The target is a bacterial NADPH-dependent F420 reductase, or possibly one domain of it. The site combines helical surfaces with neighbouring loops, and the binder is a nanobody.

Target sequence: MQSWLPEARVVKTLNQVGAEIMADTSGFPVPPVQFMASNDDKAKQVVAALLTDLGFDPLDAGDLTKARLLEPFALTWINQALMQGKGRDWAFGAMSRAGQ

Starting binder: QVQLQESGGGLVQAGGSLRLSCAASGTLFSILVMGWYRQAPGKERELVAGIARLGDSLYADSVKSRFTISRDNAKNTVYLQMNSLKPEDTAVYYCAAIDRFDLDIKYWGQGTQVTVSS

The predicted pose of the binder on its target:
Amino acid sequence: MQSWLPEARVVKTLNQVGAEIMADTSGFPVPPVQFMASNDDKAKQVVAALLTDLGFDPLDAGDLTKARLLEPFALTWINQALMQGKGRDWAFGAMSRAGQ
Amino acid sequence: QVQLQESGGGLVQAGGSLRLSCAASGTLFSILVMGWYRQAPGKERELVAGIARLGDSLYADSVKSRFTISRDNAKNTVYLQMNSLKPEDTAVYYCAAIDRFDLDIKYWGQGTQVTVSS
Repeated sequence: MQSWLPEARVVKTLNQVGAEIMADTSGFPVPPVQFMASNDDKAKQVVAALLTDLGFDPLDAGDLTKARLLEPFALTWINQALMQGKGRDWAFGAMSRAGQ
Repeated sequence: QVQLQESGGGLVQAGGSLRLSCAASGTLFSILVMGWYRQAPGKERELVAGIARLGDSLYADSVKSRFTISRDNAKNTVYLQMNSLKPEDTAVYYCAAIDRFDLDIKYWGQGTQVTVSS
């Protein structure tokens, strides 16, 4: 995130899947989740379109005060992948209840 | 573009304590988690403890309650306080940094030997 130079629009996203999934999102039954936090709604719309094109499910987490929730979310992935033996080839998916 | 320098290893008797330090320099904004791996002879490296920029930490079950990771943001330094050391804690301890964008371990220190004698 080298976008901190003057007038930078800040969107906190990424850090929610490992490098392998960042490179290739194919093969998942639902798109992997990517939360976005930003004070700039137009910037979030642009980022959401890019994430969708890459094969992610972009979720709006709200303003930048929510960015602090995304660090422990990343630690949850790291714990499962690196300490609990799940490995790196998985991602969180968001599933809504349907009339099943 | 991140350099990691460990210090504080050595020889200690079982039940003793050591404190490891890892100073980070370079492009620090890319780091999400700093932590410690260890590699005992004949074994794979294992993640022992990690700490995020906001202070949330993770520990392997084998070291929980005996080891404490902490950070000094002003010095860009992470510490591992190792108490109640056991011979099975003998290993080379590596400082490591996990990249915030892809959660890959991009940077390693050179390692510091910890030897716990019985």

Every structure and effect described here comes from computational prediction, and none is measured. Numbering runs sequentially along each chain, with no antibody scheme, and residues are the binder's unless marked as the target's. Each candidate is built from and compared with the reference, the best design so far.

## Candidate 1

With F29→R, L32→F, D56→G and L58→F, would you call the result a stronger or weaker binder?

Prediction: Far weaker, so the starting design remains the reference. In CDR1, F29 meets target M1 and Q2, and L32 meets target E71. In CDR2, D56 and L58 both lie against target L75. The candidate cannot be placed reliably, so contacts cannot identify the harmful substitution.

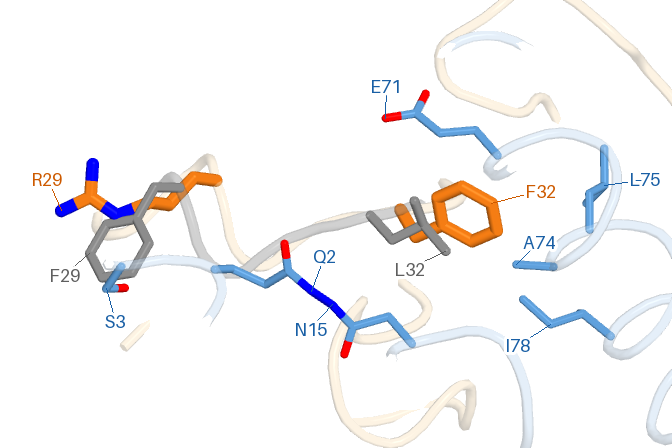
L32→F and F29→R near target Q2, E71 and L75, with old side chains gray, new ones orange and target residues blue. The close-ups each come from a single predicted structure, whose polar contacts are dashed; some don't hold up in repeat predictions, and the text doesn't count them.

## Candidate 2

Would you expect R53→N, L54→N and Y59→I to loosen the binder's hold?

Prediction: No, the hold is about the same, and the reference stays. N53 and N54 make no lasting contact, giving up L54's packing against target R68 and E71 and its backbone hydrogen bond. Position 59 still grazes target M83. L58 gains target I78, which may compensate.

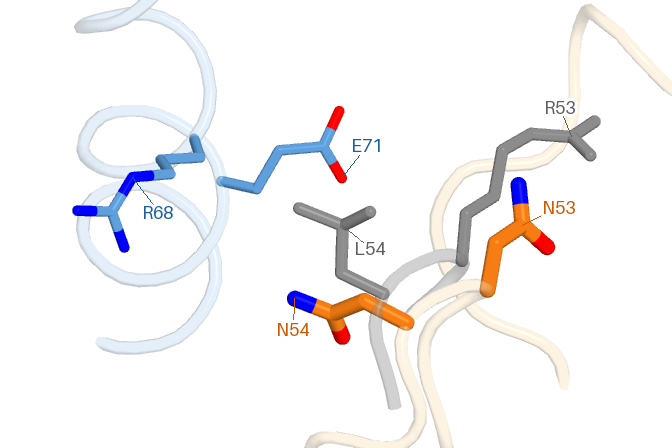
L54→N and R53→N beside target R68 and E71.

## Candidate 3

Would F29→L, A52→T, R53→G and D104→T likely compromise the hold?

Prediction: Unlikely; it probably stays the same, and none is kept. Position 29 lets go of target M1 and Q2, suggesting those contacts are dispensable. T52 rests on target L75 as alanine does, while positions 53 and 104 remain peripheral.

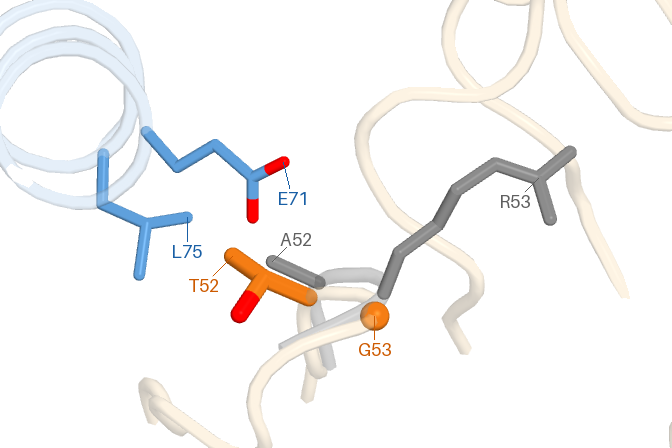
A52→T and R53→G with target E71 and L75.

## Candidate 4

How does A52→T alone alter recognition of the target?

Prediction: Recognition is essentially unchanged, and the reference stands. Threonine adds a hydroxyl and a methyl group but finds only the same partner, target L75.

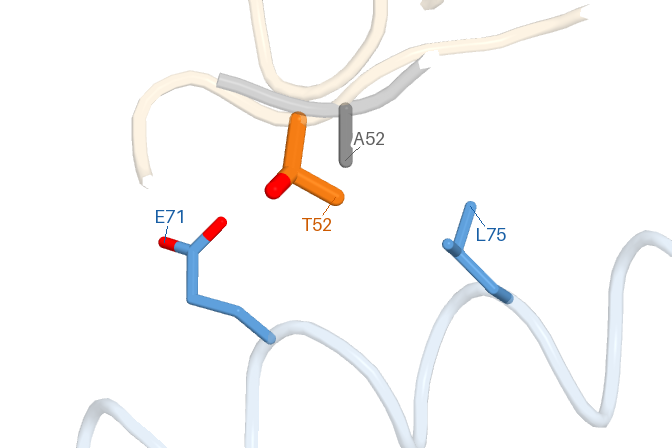
A52→T next to target E71 and L75.

## Candidate 5

If F29→D, A52→T, D102→T and L103→H were made, would the binder be stronger or weaker?

Prediction: Neither; it is comparable and is set aside. In CDR3, H103 adds a hydrogen bond to the backbone of target N15 but loses leucine's contact with target I78. T102 preserves the backbone-mediated bonds to target A19 and R88. D29 disengages, and T52 stays on target L75. New salt bridges from R53 to target E71 and D104 to target R88 come with no net gain.

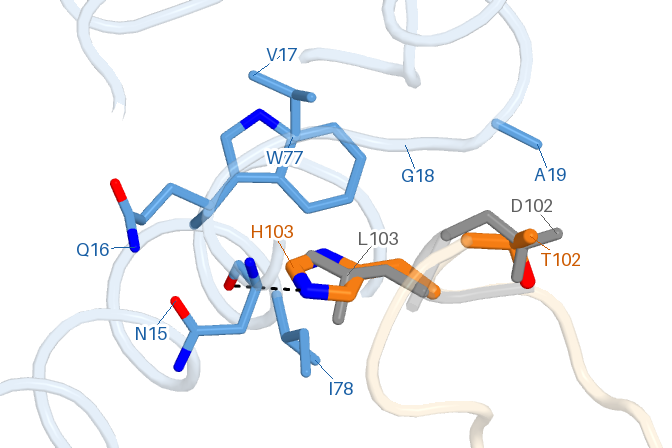
L103→H and D102→T among target N15 to A19, W77 and I78.

## Candidate 6

Would you expect L32→F, V33→Y, I98→G and D104→E to loosen the hold?

Prediction: Yes, it loosens, and the reference stays. Glycine removes the side chain with which I98 covers target I78, and the new rings might crowd the target helix bearing E71 and L75. Both ideas are tentative because the candidate's placement is uncertain.

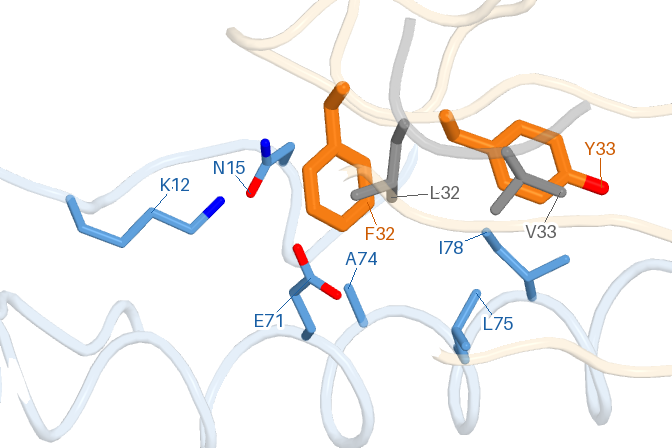
L32→F and V33→Y near target E71, A74, L75 and I78.

## Candidate 7

Are D56→Y, Y59→V and F101→Y likely to compromise the hold?

Prediction: Unlikely; it probably tightens, and this becomes the reference. Where D56 reaches only target L75, Y56 spreads over target E71, P72 and L75. Y101 settles against target L14, which phenylalanine only brushes, while position 59 stays marginal. Broader aromatic packing plausibly explains the gain, though no substitution is isolated.

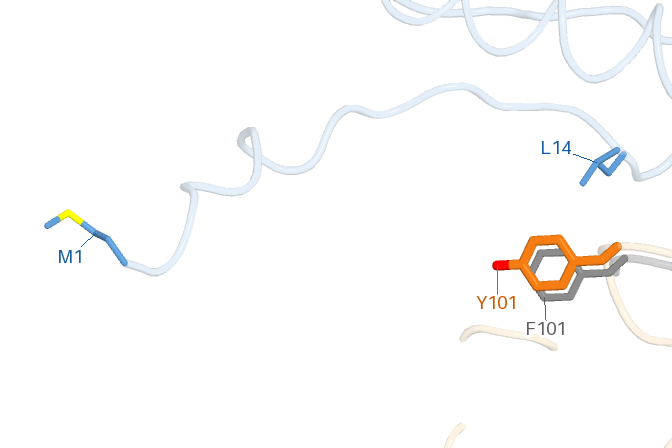
F101→Y with target M1 and L14.

## Candidate 8

How does L58→I alter the way the binder recognises the target?

Prediction: Recognition is about the same, so leucine stays. Isoleucine keeps target L75, N79 and M83 but misses target I78, and Y56 slips off target L75. This largely hydrophobic patch appears to accept either isomer.

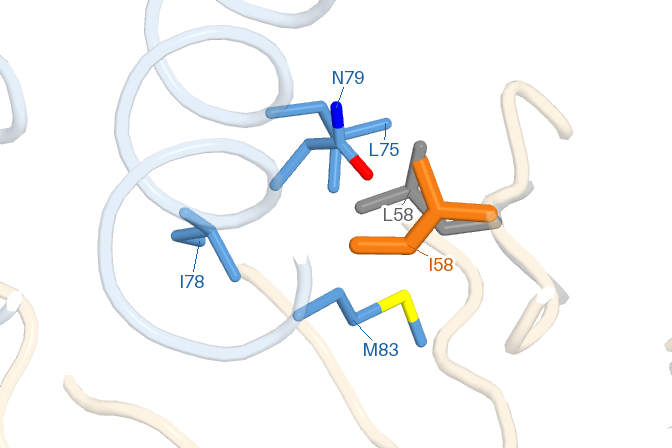
L58→I against target L75, I78, N79 and M83.

## Candidate 9

Would A52→T, G55→L and L103→H give a stronger or weaker binder?

Prediction: Neither; it is comparable, and the reference is retained. T52 gains a hydrogen bond to target E71, while L55 finds no stable partner. H103 bonds to the backbone of target N15 and V17, but the position loses target I78 and R88, and Y101 leaves target L14. Gains and losses may cancel.

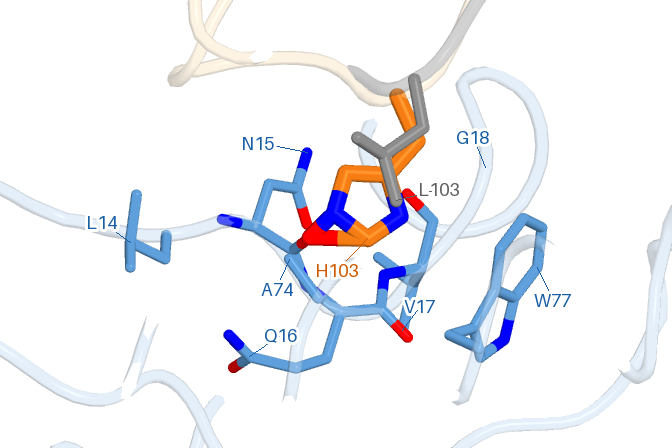
L103→H beside target L14 to G18, A74 and W77.

## Candidate 10

Would you expect L58→I, R100→E, D102→T and L103→H to loosen the hold?

Prediction: No, it tightens greatly, and all four enter the reference. R100 puts a positive charge beside target K12, whereas E100 forms a salt bridge with that lysine and a hydrogen bond to target N15. H103 bonds to the backbone of target N15 and V17 while retaining target W77 and I78, and T102's backbone adds a bond to target R88. The other three substitutions have each appeared without benefit, so the charge reversal is the likeliest cause, although they may act together.

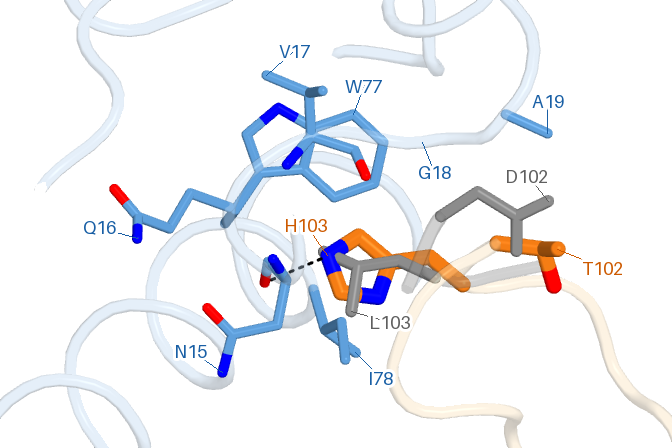
L103→H and D102→T with target N15 to A19, W77 and I78.

## Candidate 11

Would L54→G, E100→R and H103→Y likely compromise the hold?

Prediction: Yes, severely, and the reference stays. R100 forfeits the salt bridge to target K12 and the hydrogen bond to target N15. Y103 packs broadly but loses the bond to target V17. G54 trades side-chain packing for a backbone bond to target E71, and R53 loses its salt bridge there. The result fits a preference for glutamate at 100 without isolating it.

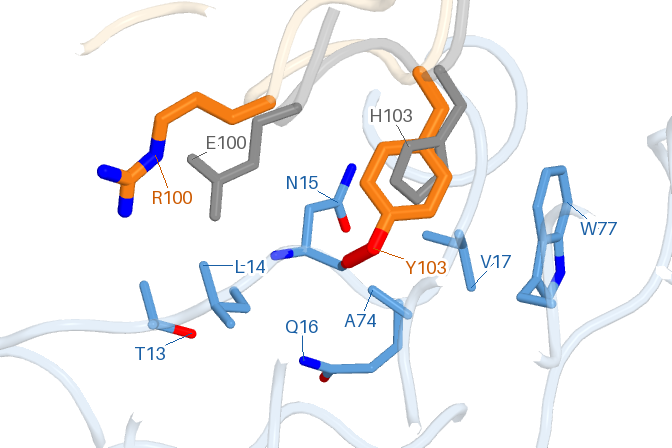
H103→Y and E100→R near target L14, N15, V17 and W77.

## Candidate 12

What does D104→L do to recognition of the target?

Prediction: Recognition improves, and L104 joins the reference. Aspartate forms a salt bridge with target R88 but also sits near the negative target E20. Leucine lies against target R88 instead. Relief from repulsion, together with this packing, apparently outweighs the lost bridge.

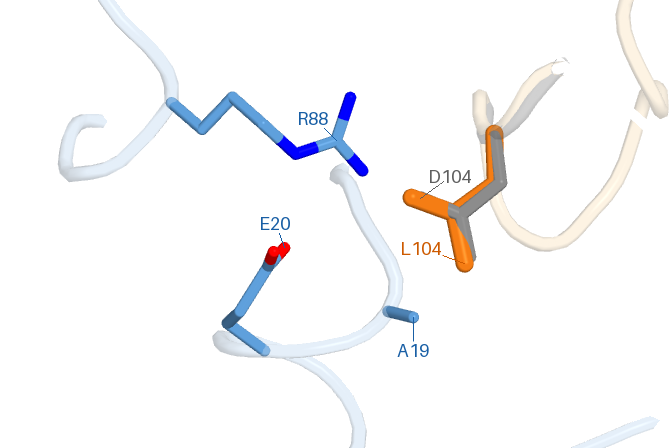
D104→L with target A19, E20 and R88.

## Candidate 13

With M34→L, A52→T and G55→L, would you call the binder stronger or weaker?

Prediction: Neither; it is comparable, and none is carried forward. Positions 34 and 55 have no persistent target contact before or after. T52 engages target L75 and hydrogen bonds to target E71, but R53 loses its salt bridge to that glutamate, perhaps an even exchange.

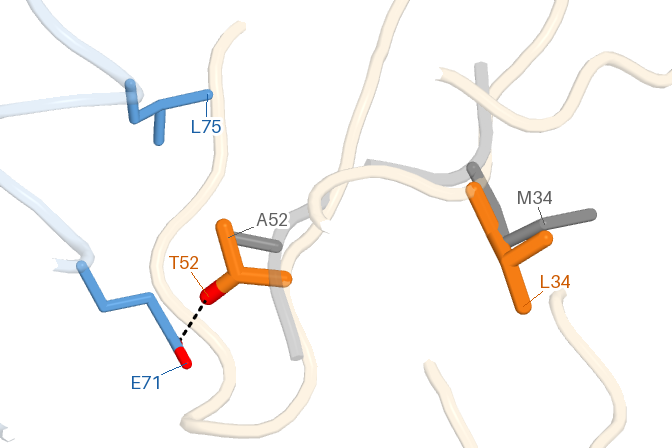
A52→T and M34→L, shown with target E71 and L75.

## Candidate 14

Should Y56→D, I58→S and T102→L be expected to loosen the hold?

Prediction: Yes, greatly, so the reference stands. D56 loses tyrosine's contact with target P72, and the small, polar S58 abandons target L75 and N79, keeping only target M83. L102 preserves threonine's contacts, which points to lost CDR2 packing as the more probable cause.

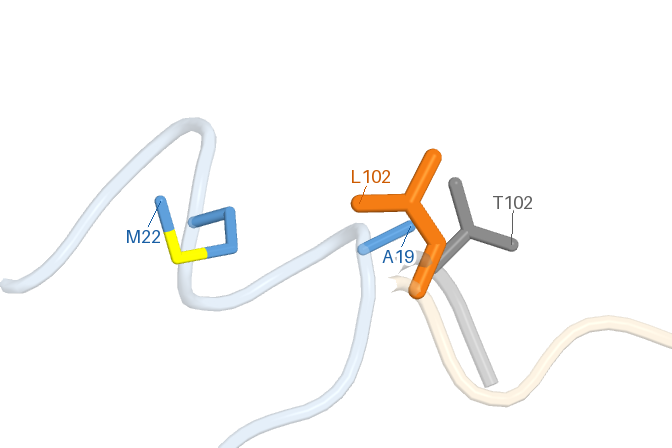
T102→L near target A19 and M22.

## Candidate 15

Would L32→V, Y56→K, Y101→R and T102→R likely compromise the hold?

Prediction: Yes, severely, and all are dropped. In the reference, L32 meets target E71 and A74, Y56 covers target P72, and Y101 hydrogen bonds to target K12. The new arginines might be repelled by target K12 and R88, but without a dependable placement this is conjecture.

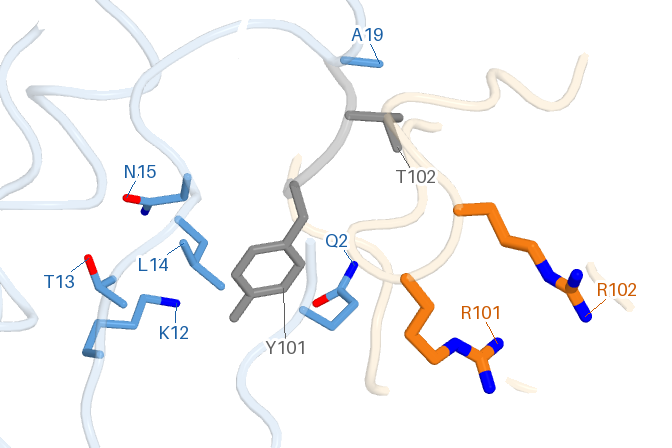
Y101→R and T102→R, overlaid on the reference's pose, near target K12, L14, N15 and A19.

## Candidate 16

How does V59→Y alter recognition?

Prediction: Recognition is essentially unchanged, and valine stays. Either side chain only skims target M83, although L54 loses target R68 and A60 loses target M83. This reversal suggests that candidate 7 owes its gain to Y56, Y101 or both.

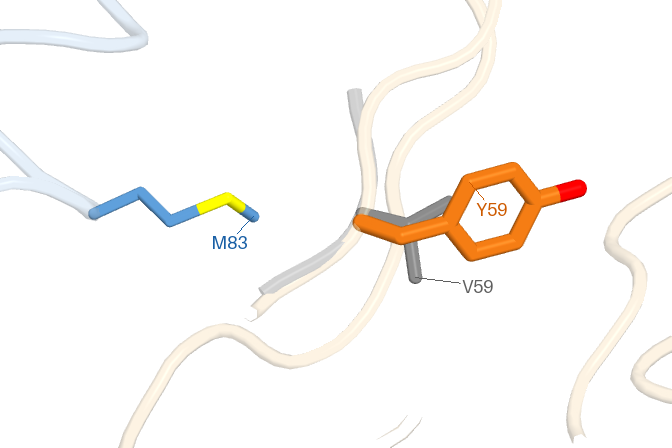
V59→Y beside target M83.

## Candidate 17

If R53→I, Y56→V and D99→I were made, would the binder be stronger or weaker?

Prediction: Far weaker, leaving the reference in place. Isoleucine cannot reproduce R53's salt bridge to target E71, and valine offers target P72 less surface than tyrosine. D99 has no regular target partner but might support the shape of CDR3. No trustworthy bound arrangement emerges to separate these possibilities.

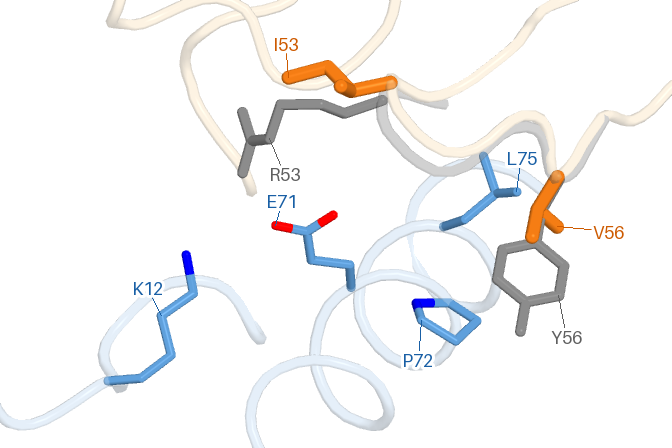
Y56→V and R53→I, overlaid on the reference's pose, with target K12, E71, P72 and L75.

## Candidate 18

Would you expect L54→Y, S57→N and T102→V to loosen the hold?

Prediction: Yes, greatly, and the reference stays. Y54 only grazes target R68 and E71, where leucine sits closely. Position 57 remains marginal, and V102 keeps threonine's contacts. Since candidate 2 tolerates losing L54's packing, the contacts do not readily explain so large a drop.

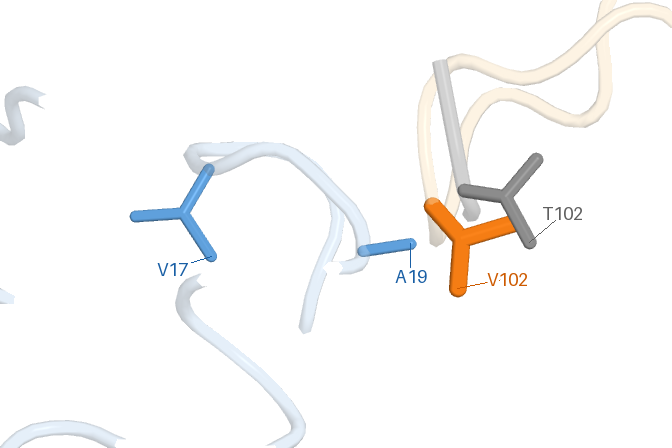
T102→V with target V17 and A19.

## What the predictions favor

The best design is candidate 12, predicted to bind far better than the start. It carries D56→Y, L58→I, Y59→V, R100→E, F101→Y, D102→T, L103→H and D104→L.

Final binder: QVQLQESGGGLVQAGGSLRLSCAASGTLFSILVMGWYRQAPGKERELVAGIARLGYSIVADSVKSRFTISRDNAKNTVYLQMNSLKPEDTAVYYCAAIDEYTHLIKYWGQGTQVTVSS

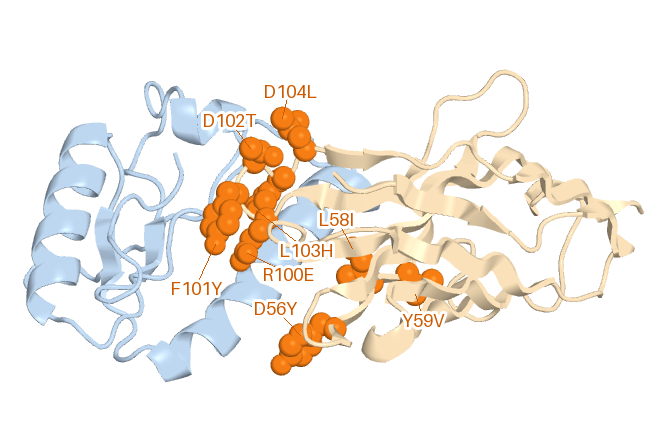
The final complex, with the target pale blue, the binder pale orange and side chains that differ from the start as orange spheres.

In CDR3, the predictions favor an acidic residue at 100 facing target K12, and a tyrosine at 101 that bonds to the same lysine and covers target L14. Position 102 holds target A19 and R88 largely through its backbone, with threonine in the best design. Histidine at 103 combines hydrogen bonds to the target loop with packing against target W77 and I78, though it shows no gain without E100. At 104, leucine is favored over aspartate near target E20 and R88, the only improvement traced to a single substitution.

Along the target helix from E71 to M83, the predictions favor an aromatic residue at 56 and leucine or isoleucine at 58, supported by L32 and I98. Positions 29, 52 and 59 appear more tolerant.

They disfavor positive charges at 100 to 102, small or charged replacements for Y56, serine at 58, glycine at 98, and bulky rings at 32, 33 or 54. Each of these warnings is an inference from substitutions made in combination.